# Side-chain swaps in a minibinder against a bacterial dioxygenase domain protein

The target was the prolyl 4-hydroxylase alpha subunit Fe(2+) 2OG dioxygenase domain-containing protein from bacterium TMED264.

Target sequence: MQIIDDFLDYEEFQILKSEIMNPVFDWNYVPMTDSIEEKSNKFSGQFVHLAYSNCVPRTTFFNKLLPVLNRLDVTTLNRVKLNLQPRTEKIVKGLFHTDLGGDMDEETMKTWTTSVYYINTNDGYTEFENGEKVKSAENRIVKFQSNLKHRGTTCTDEQTRVVINFNYLPLHKRI

Starting minibinder sequence: MSEKEKKKFLKKMKKLAKKIVKGIKKAFKSSDKDALLELSALQNELIKLSFEFMDKFPDYSWDSLAKFLERKD

Backbone model:
Amino acid sequence: MQIIDDFLDYEEFQILKSEIMNPVFDWNYVPMTDSIEEKSNKFSGQFVHLAYSNCVPRTTFFNKLLPVLNRLDVTTLNRVKLNLQPRTEKIVKGLFHTDLGGDMDEETMKTWTTSVYYINTNDGYTEFENGEKVKSAENRIVKFQSNLKHRGTTCTDEQTRVVINFNYLPLHKRI
Amino acid sequence: MSEKEKKKFLKKMKKLAKKIVKGIKKAFKSSDKDALLELSALQNELIKLSFEFMDKFPDYSWDSLAKFLERKD
């Protein structure tokens, strides 16, 4: 697991953040992402912007992520998805999962990389099964092998928690 | 003009998408840097083509394009 602060240049990041946080940015509501904790909290639904999947961009916004992809040294993208979680009174946690699920075995997942890019600073976090937590801090990215189970949370101190999830094959892991 | 050109463009993109899928399976079993660089180039070409396609055929949706490319023929 690798944590990098100030991942993009400051001005480049501020431009990206302003586009994502703009009221006109397209979000699709997903009423249920996890089973039990989501069911017990009416505000635990999330908003999603799918930027890339199935070998192609899914929206025109994808072009704005090219600087991030270049910095991640991506050779092959699997998926790029933005998540927005509205504020809750208390921290609400999702279930532990991997992004590359289903028919991909653990040895295959170890060769893929998952990254979470934090767009805004808040008291929410990404939690791993070993108890490690990565707090949301703007322009921070965490990189980890895709076999590591993780979960996101809501926040309590901002109106939303916004992240970008990348799943990809990087060049540097093969060297 | 546009319907025939659209179909030809879509076929070119699908052929490239299939190359990428095959390349991922091959690169997964290899640590060959040249194979990963080739995948990067193929993916970048498909991304470029997808934006060119959407510019030429704005009545086509990104979702429809993705569904077409993932469909087995």

All structures and effects on binding described here were computed predictions, not measurements.

## The third helix and the target's Asn54–Thr59 loop

The first mutant, Trp62Lys in the binder's third helix, was predicted to bind much more weakly than the starting design. The tryptophan had rested against Pro57, Arg58 and Thr59 of a target loop, whereas lysine only grazed Arg58 and Thr59. A flexible, positively charged chain was probably a poor substitute for a broad ring, particularly beside an arginine.

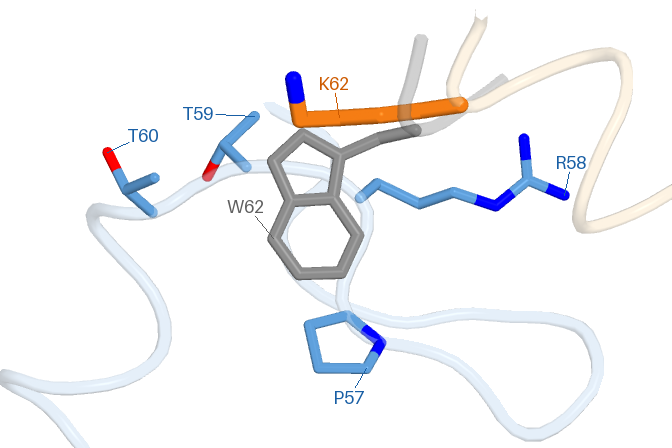
Trp62Lys beside target Pro57, Arg58, Thr59 and Thr60, with the old side chain in gray, the new one in orange and target residues in blue. In every panel, a dashed line is a polar contact in that particular model; the text follows the consensus of the predictions, so the two can differ.

One turn along, Ala66Leu also had a strongly negative predicted effect. Leucine kept alanine's contact with target Arg58 and reached Val56. Contacts shifted elsewhere too: binder Leu36 left target Thr75, and binder Ser40 lost its main-chain pairing with that residue, although it still hydrogen-bonded to it. The leucine may have altered how the binder sat.

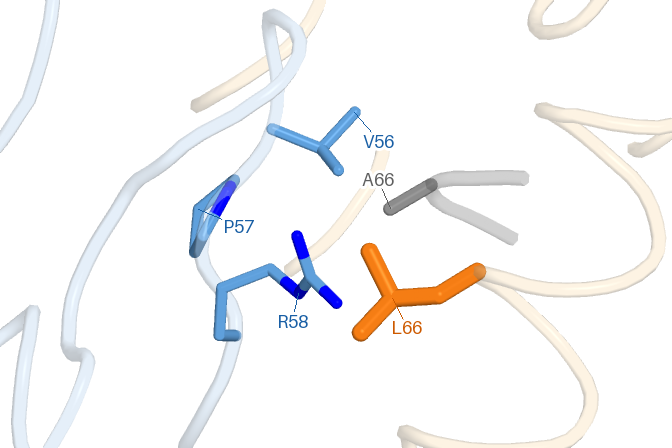
Ala66Leu with target Val56, Pro57 and Arg58.

At the same position, Ala66Glu left predicted binding about the same. Glutamate also touched target Val56 and Arg58, and added a hydrogen bond to Asn54. Size alone therefore seemed unlikely to explain the leucine result, and a polar group may be easier to accommodate beside this partly polar loop. The starting design remained the current lead.

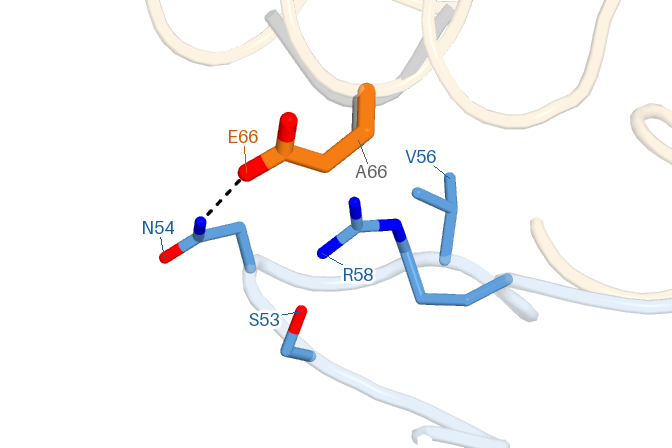
Ala66Glu with target Ser53, Asn54, Val56 and Arg58.

## The periphery and the loop-facing surface

Ser30Glu, at the end of the binder's first helix, made no appreciable difference to predicted binding. Neither side chain had a lasting contact with the target, so the added charge presumably had little to act on. Serine was retained.

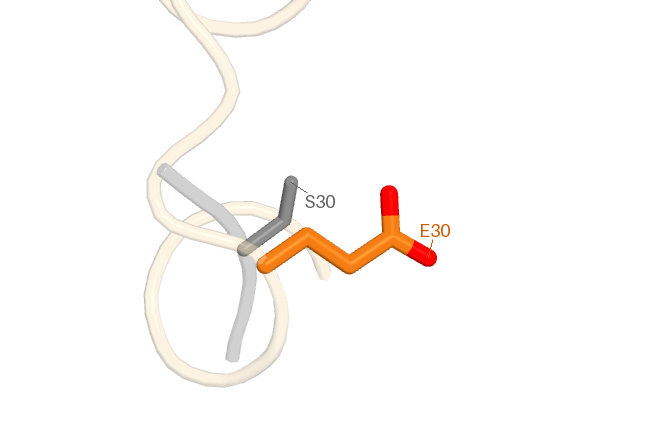
Ser30Glu, with no target residue near enough to be drawn.

In the second helix, Phe51Met was predicted to weaken binding and was not kept. Phenylalanine had lain against target Pro57, Thr60 and Asn63, where the loop runs into a helix. Methionine lost Thr60, suggesting that a rigid ring covered this patch better than a flexible hydrophobic chain.

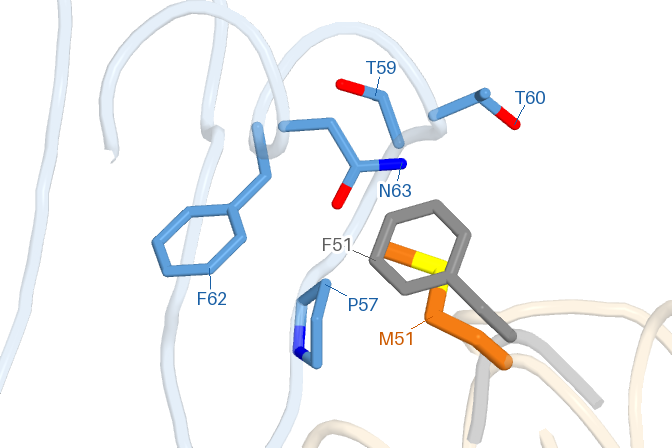
Phe51Met with target Pro57, Thr60, Phe62 and Asn63.

The mutant Leu69Val, near the end of the third helix, was predicted to bind more tightly and became the current lead. Both side chains touched only target Val56, so the contacts did not explain the gain. The shorter valine may simply have fitted more comfortably against the loop.

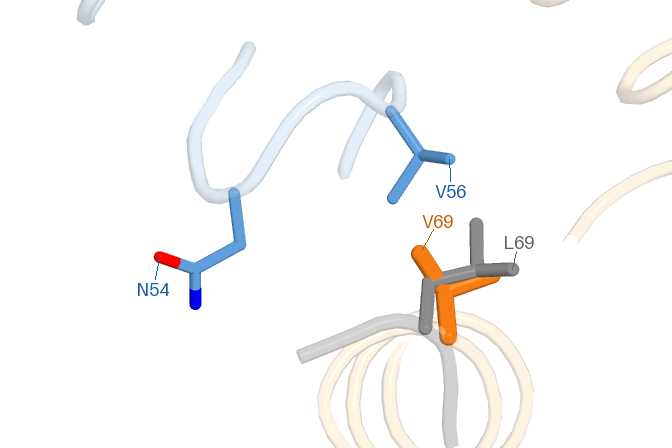
Leu69Val with target Asn54 and Val56.

Added to this lead, Phe28Tyr in the first helix had an essentially neutral predicted effect and was not carried forward. Either ring lay against target Thr108 and Trp112, and the extra hydroxyl found no hydrogen-bonding partner on the target.

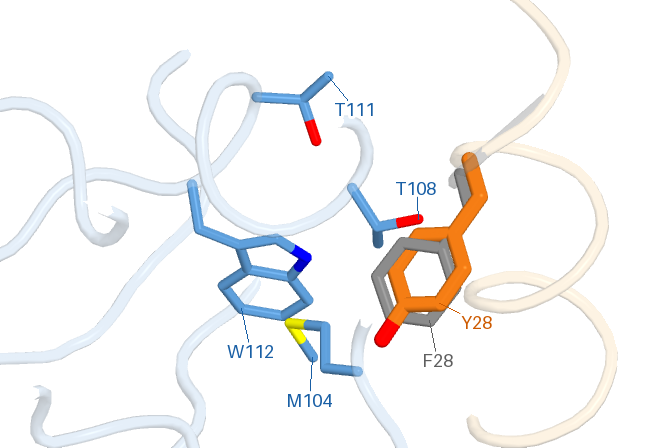
Phe28Tyr with target Met104, Thr108, Thr111 and Trp112.

Trp62Ser, back in the third helix, was predicted to diminish binding sharply. In the current lead, tryptophan covered target Pro57, Arg58 and Thr59 and hydrogen-bonded to Thr60. Serine reached only Arg58, bonding to its backbone, and new contacts from binder Ser50 and Met54 to target Pro57 apparently did not compensate. Together with the lysine mutant, this pointed to a need for the large indole surface, and Trp62 stayed.

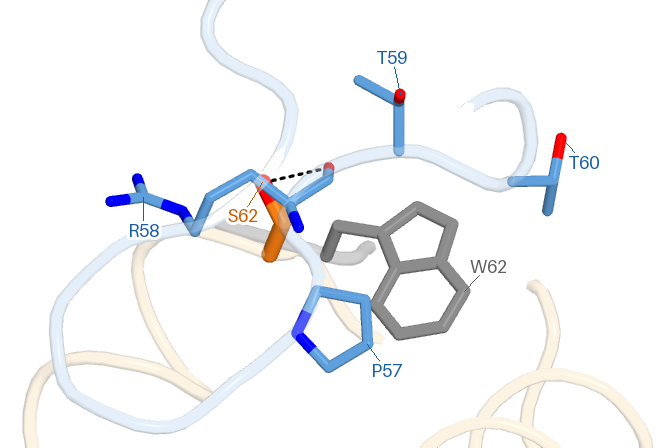
Trp62Ser with target Pro57, Arg58, Thr59 and Thr60.

## The second helix and the target strand at Thr75

Ser40Lys, in the binder's second helix, was predicted to strengthen binding, and it joined Val69 in the current lead. Serine had only leaned on target Thr75 in the preceding lead. Lysine kept that contact, and the main-chain hydrogen bond to Thr75 seen in the starting design returned. Because that bond involves no side chain, any help was indirect, perhaps through lysine's greater preference for helices. Its positive charge may also have suited the nearby target Asp73.

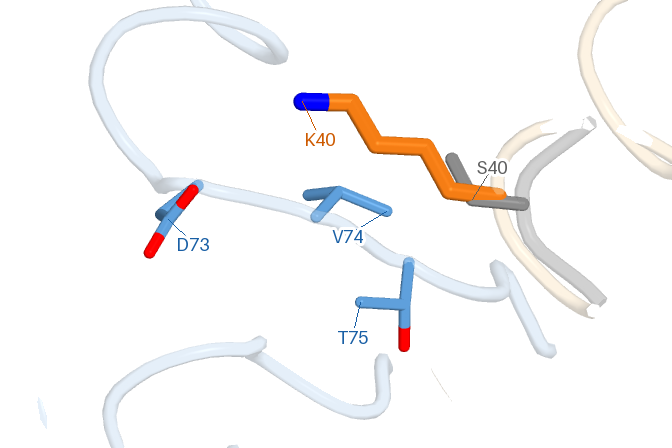
Ser40Lys with target Asp73, Val74 and Thr75.

For Gln43Phe, one turn further on, the predicted effect was positive. Glutamine had touched target Thr76 and Leu77 and hydrogen-bonded to the Leu77 backbone. Phenylalanine gave up that bond but spread across Tyr52, Val74, Thr75, Thr76 and Leu77. Binder Lys40 lost its main-chain bond, and binder Ile47 lost contact with target Tyr52 and Pro57. Burying a ring in this fairly nonpolar site probably outweighed those losses, and the swap was carried forward.

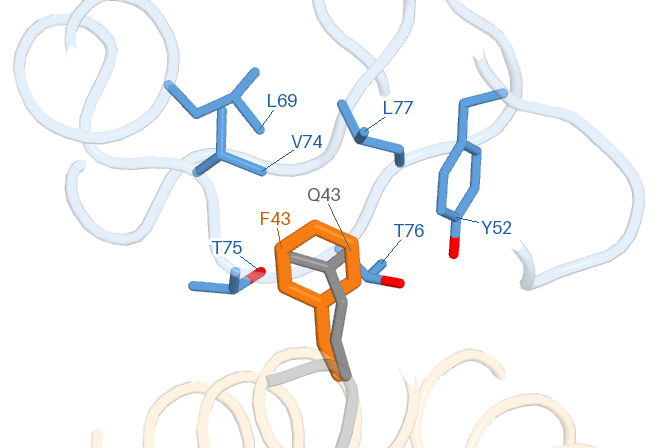
Gln43Phe with target Tyr52, Val74, Thr75, Thr76 and Leu77.

## The strand and the surfaces on either side

Phe28Tyr, now made in the lead carrying Lys40, Phe43 and Val69, again left predicted binding essentially unchanged. Here phenylalanine contacted target Thr108, Thr111, Trp112 and Leu169. Tyrosine gained a hydrogen bond to Trp112 but lost Thr111 and Leu169, changes that may have cancelled out. Phenylalanine was retained.

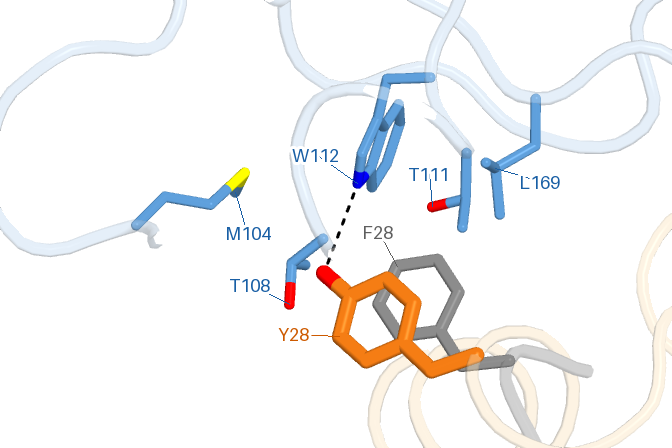
Phe28Tyr with target Thr108, Thr111, Trp112 and Leu169.

Repeated in this background, Ala66Leu in the third helix was predicted to weaken binding and was discarded. Leucine extended beyond target Arg58 to Asn54 and Val56. Binder Ile47 and Val69 regained contacts, but binder Ala17 parted from target Cys55, and binder Leu46 from target Val56. As before, a branched hydrophobic group here seemed to unsettle other parts of the interface.

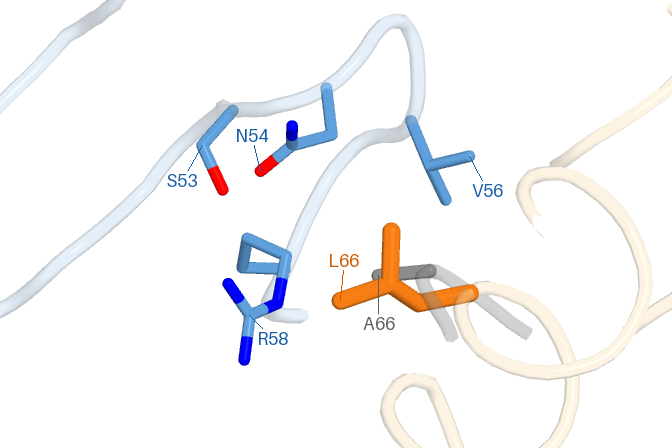
Ala66Leu with target Ser53, Asn54, Val56 and Arg58.

The mutant Glu70Asn, near the binder's C-terminus, was predicted to bind about as tightly as the current lead, which stayed in place. Glutamate had hydrogen-bonded to target Asn54, and asparagine lay against the same residue and bonded to its backbone. The negative charge thus appeared dispensable.

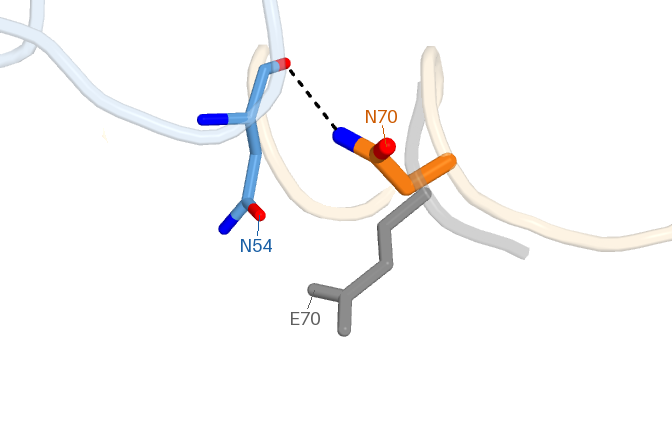
Glu70Asn with target Asn54.

Ser31Asn, in the loop between the binder's first two helices, produced no clear change in predicted binding and was not adopted. Serine's hydrogen bond to target Lys173 disappeared, and asparagine formed no persistent contact. That bond probably contributed little, as is common where water can compete.

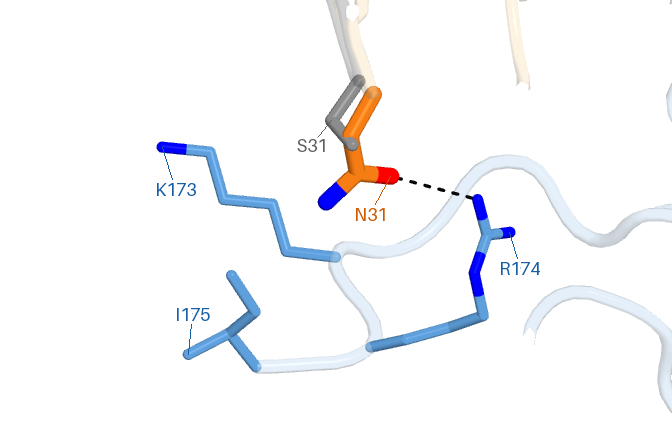
Ser31Asn with target Lys173, Arg174 and Ile175.

In the second helix, Lys40Ile was predicted to diminish binding. In the current lead, lysine touched target Thr75 and by now formed a salt bridge with Asp73. Isoleucine kept Thr75 and reached target Leu171, but the salt bridge was gone and binder Leu37 lost its own contact with Leu171. The swap seemed to sacrifice a charge pair for packing that a neighbour already supplied, and lysine stayed.

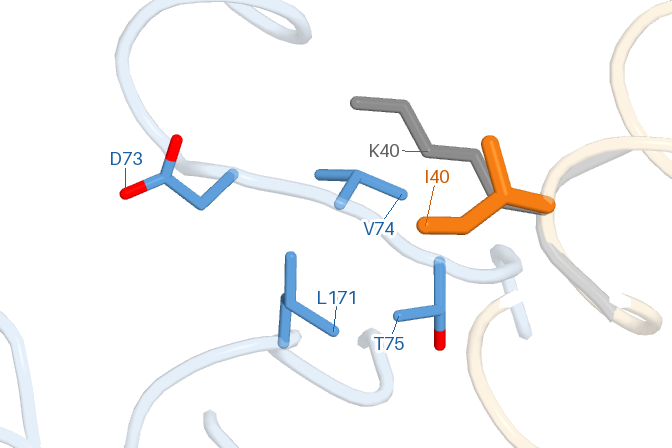
Lys40Ile with target Asp73, Val74, Thr75 and Leu171.

## The interface as a whole

The best design combined Ser40Lys, Gln43Phe and Leu69Val. It was predicted to bind much more tightly than the starting design, and its interface was modelled with confidence.

Final sequence: MSEKEKKKFLKKMKKLAKKIVKGIKKAFKSSDKDALLELKALFNELIKLSFEFMDKFPDYSWDSLAKFVERKD

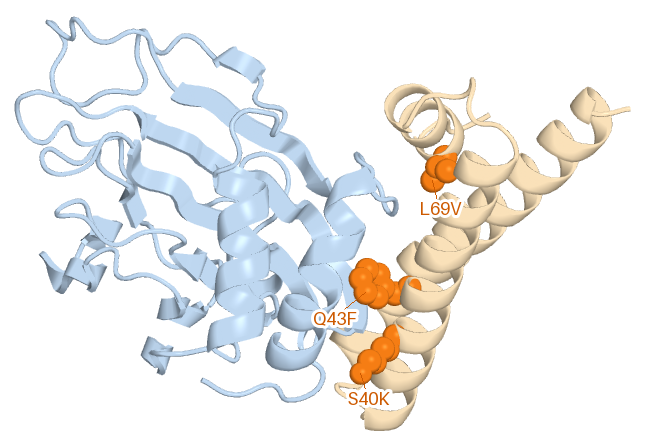
The final complex, with the target in pale blue, the binder in pale orange and the side chains that differ from the start as orange spheres.

The predictions favored a binder that engaged both the target's Thr75–Leu77 strand and its Asn54–Thr59 loop with aromatic side chains. At the strand, this meant phenylalanine at binder position 43, supported by lysine at 40 within reach of target Asp73. At the loop, it meant tryptophan at binder position 62 and phenylalanine at 51 around target Pro57, with valine preferred to leucine at binder position 69. Either phenylalanine or tyrosine served at binder position 28, against target Trp112, and the polar swaps tried at binder positions 30, 31 and 70 mattered little.

The predictions argued against replacing the binder's Trp62 with a small or charged residue, and against methionine at 51 or isoleucine at 40. At position 66 they favored alanine or glutamate over leucine, even though leucine touched more of the target than alanine did.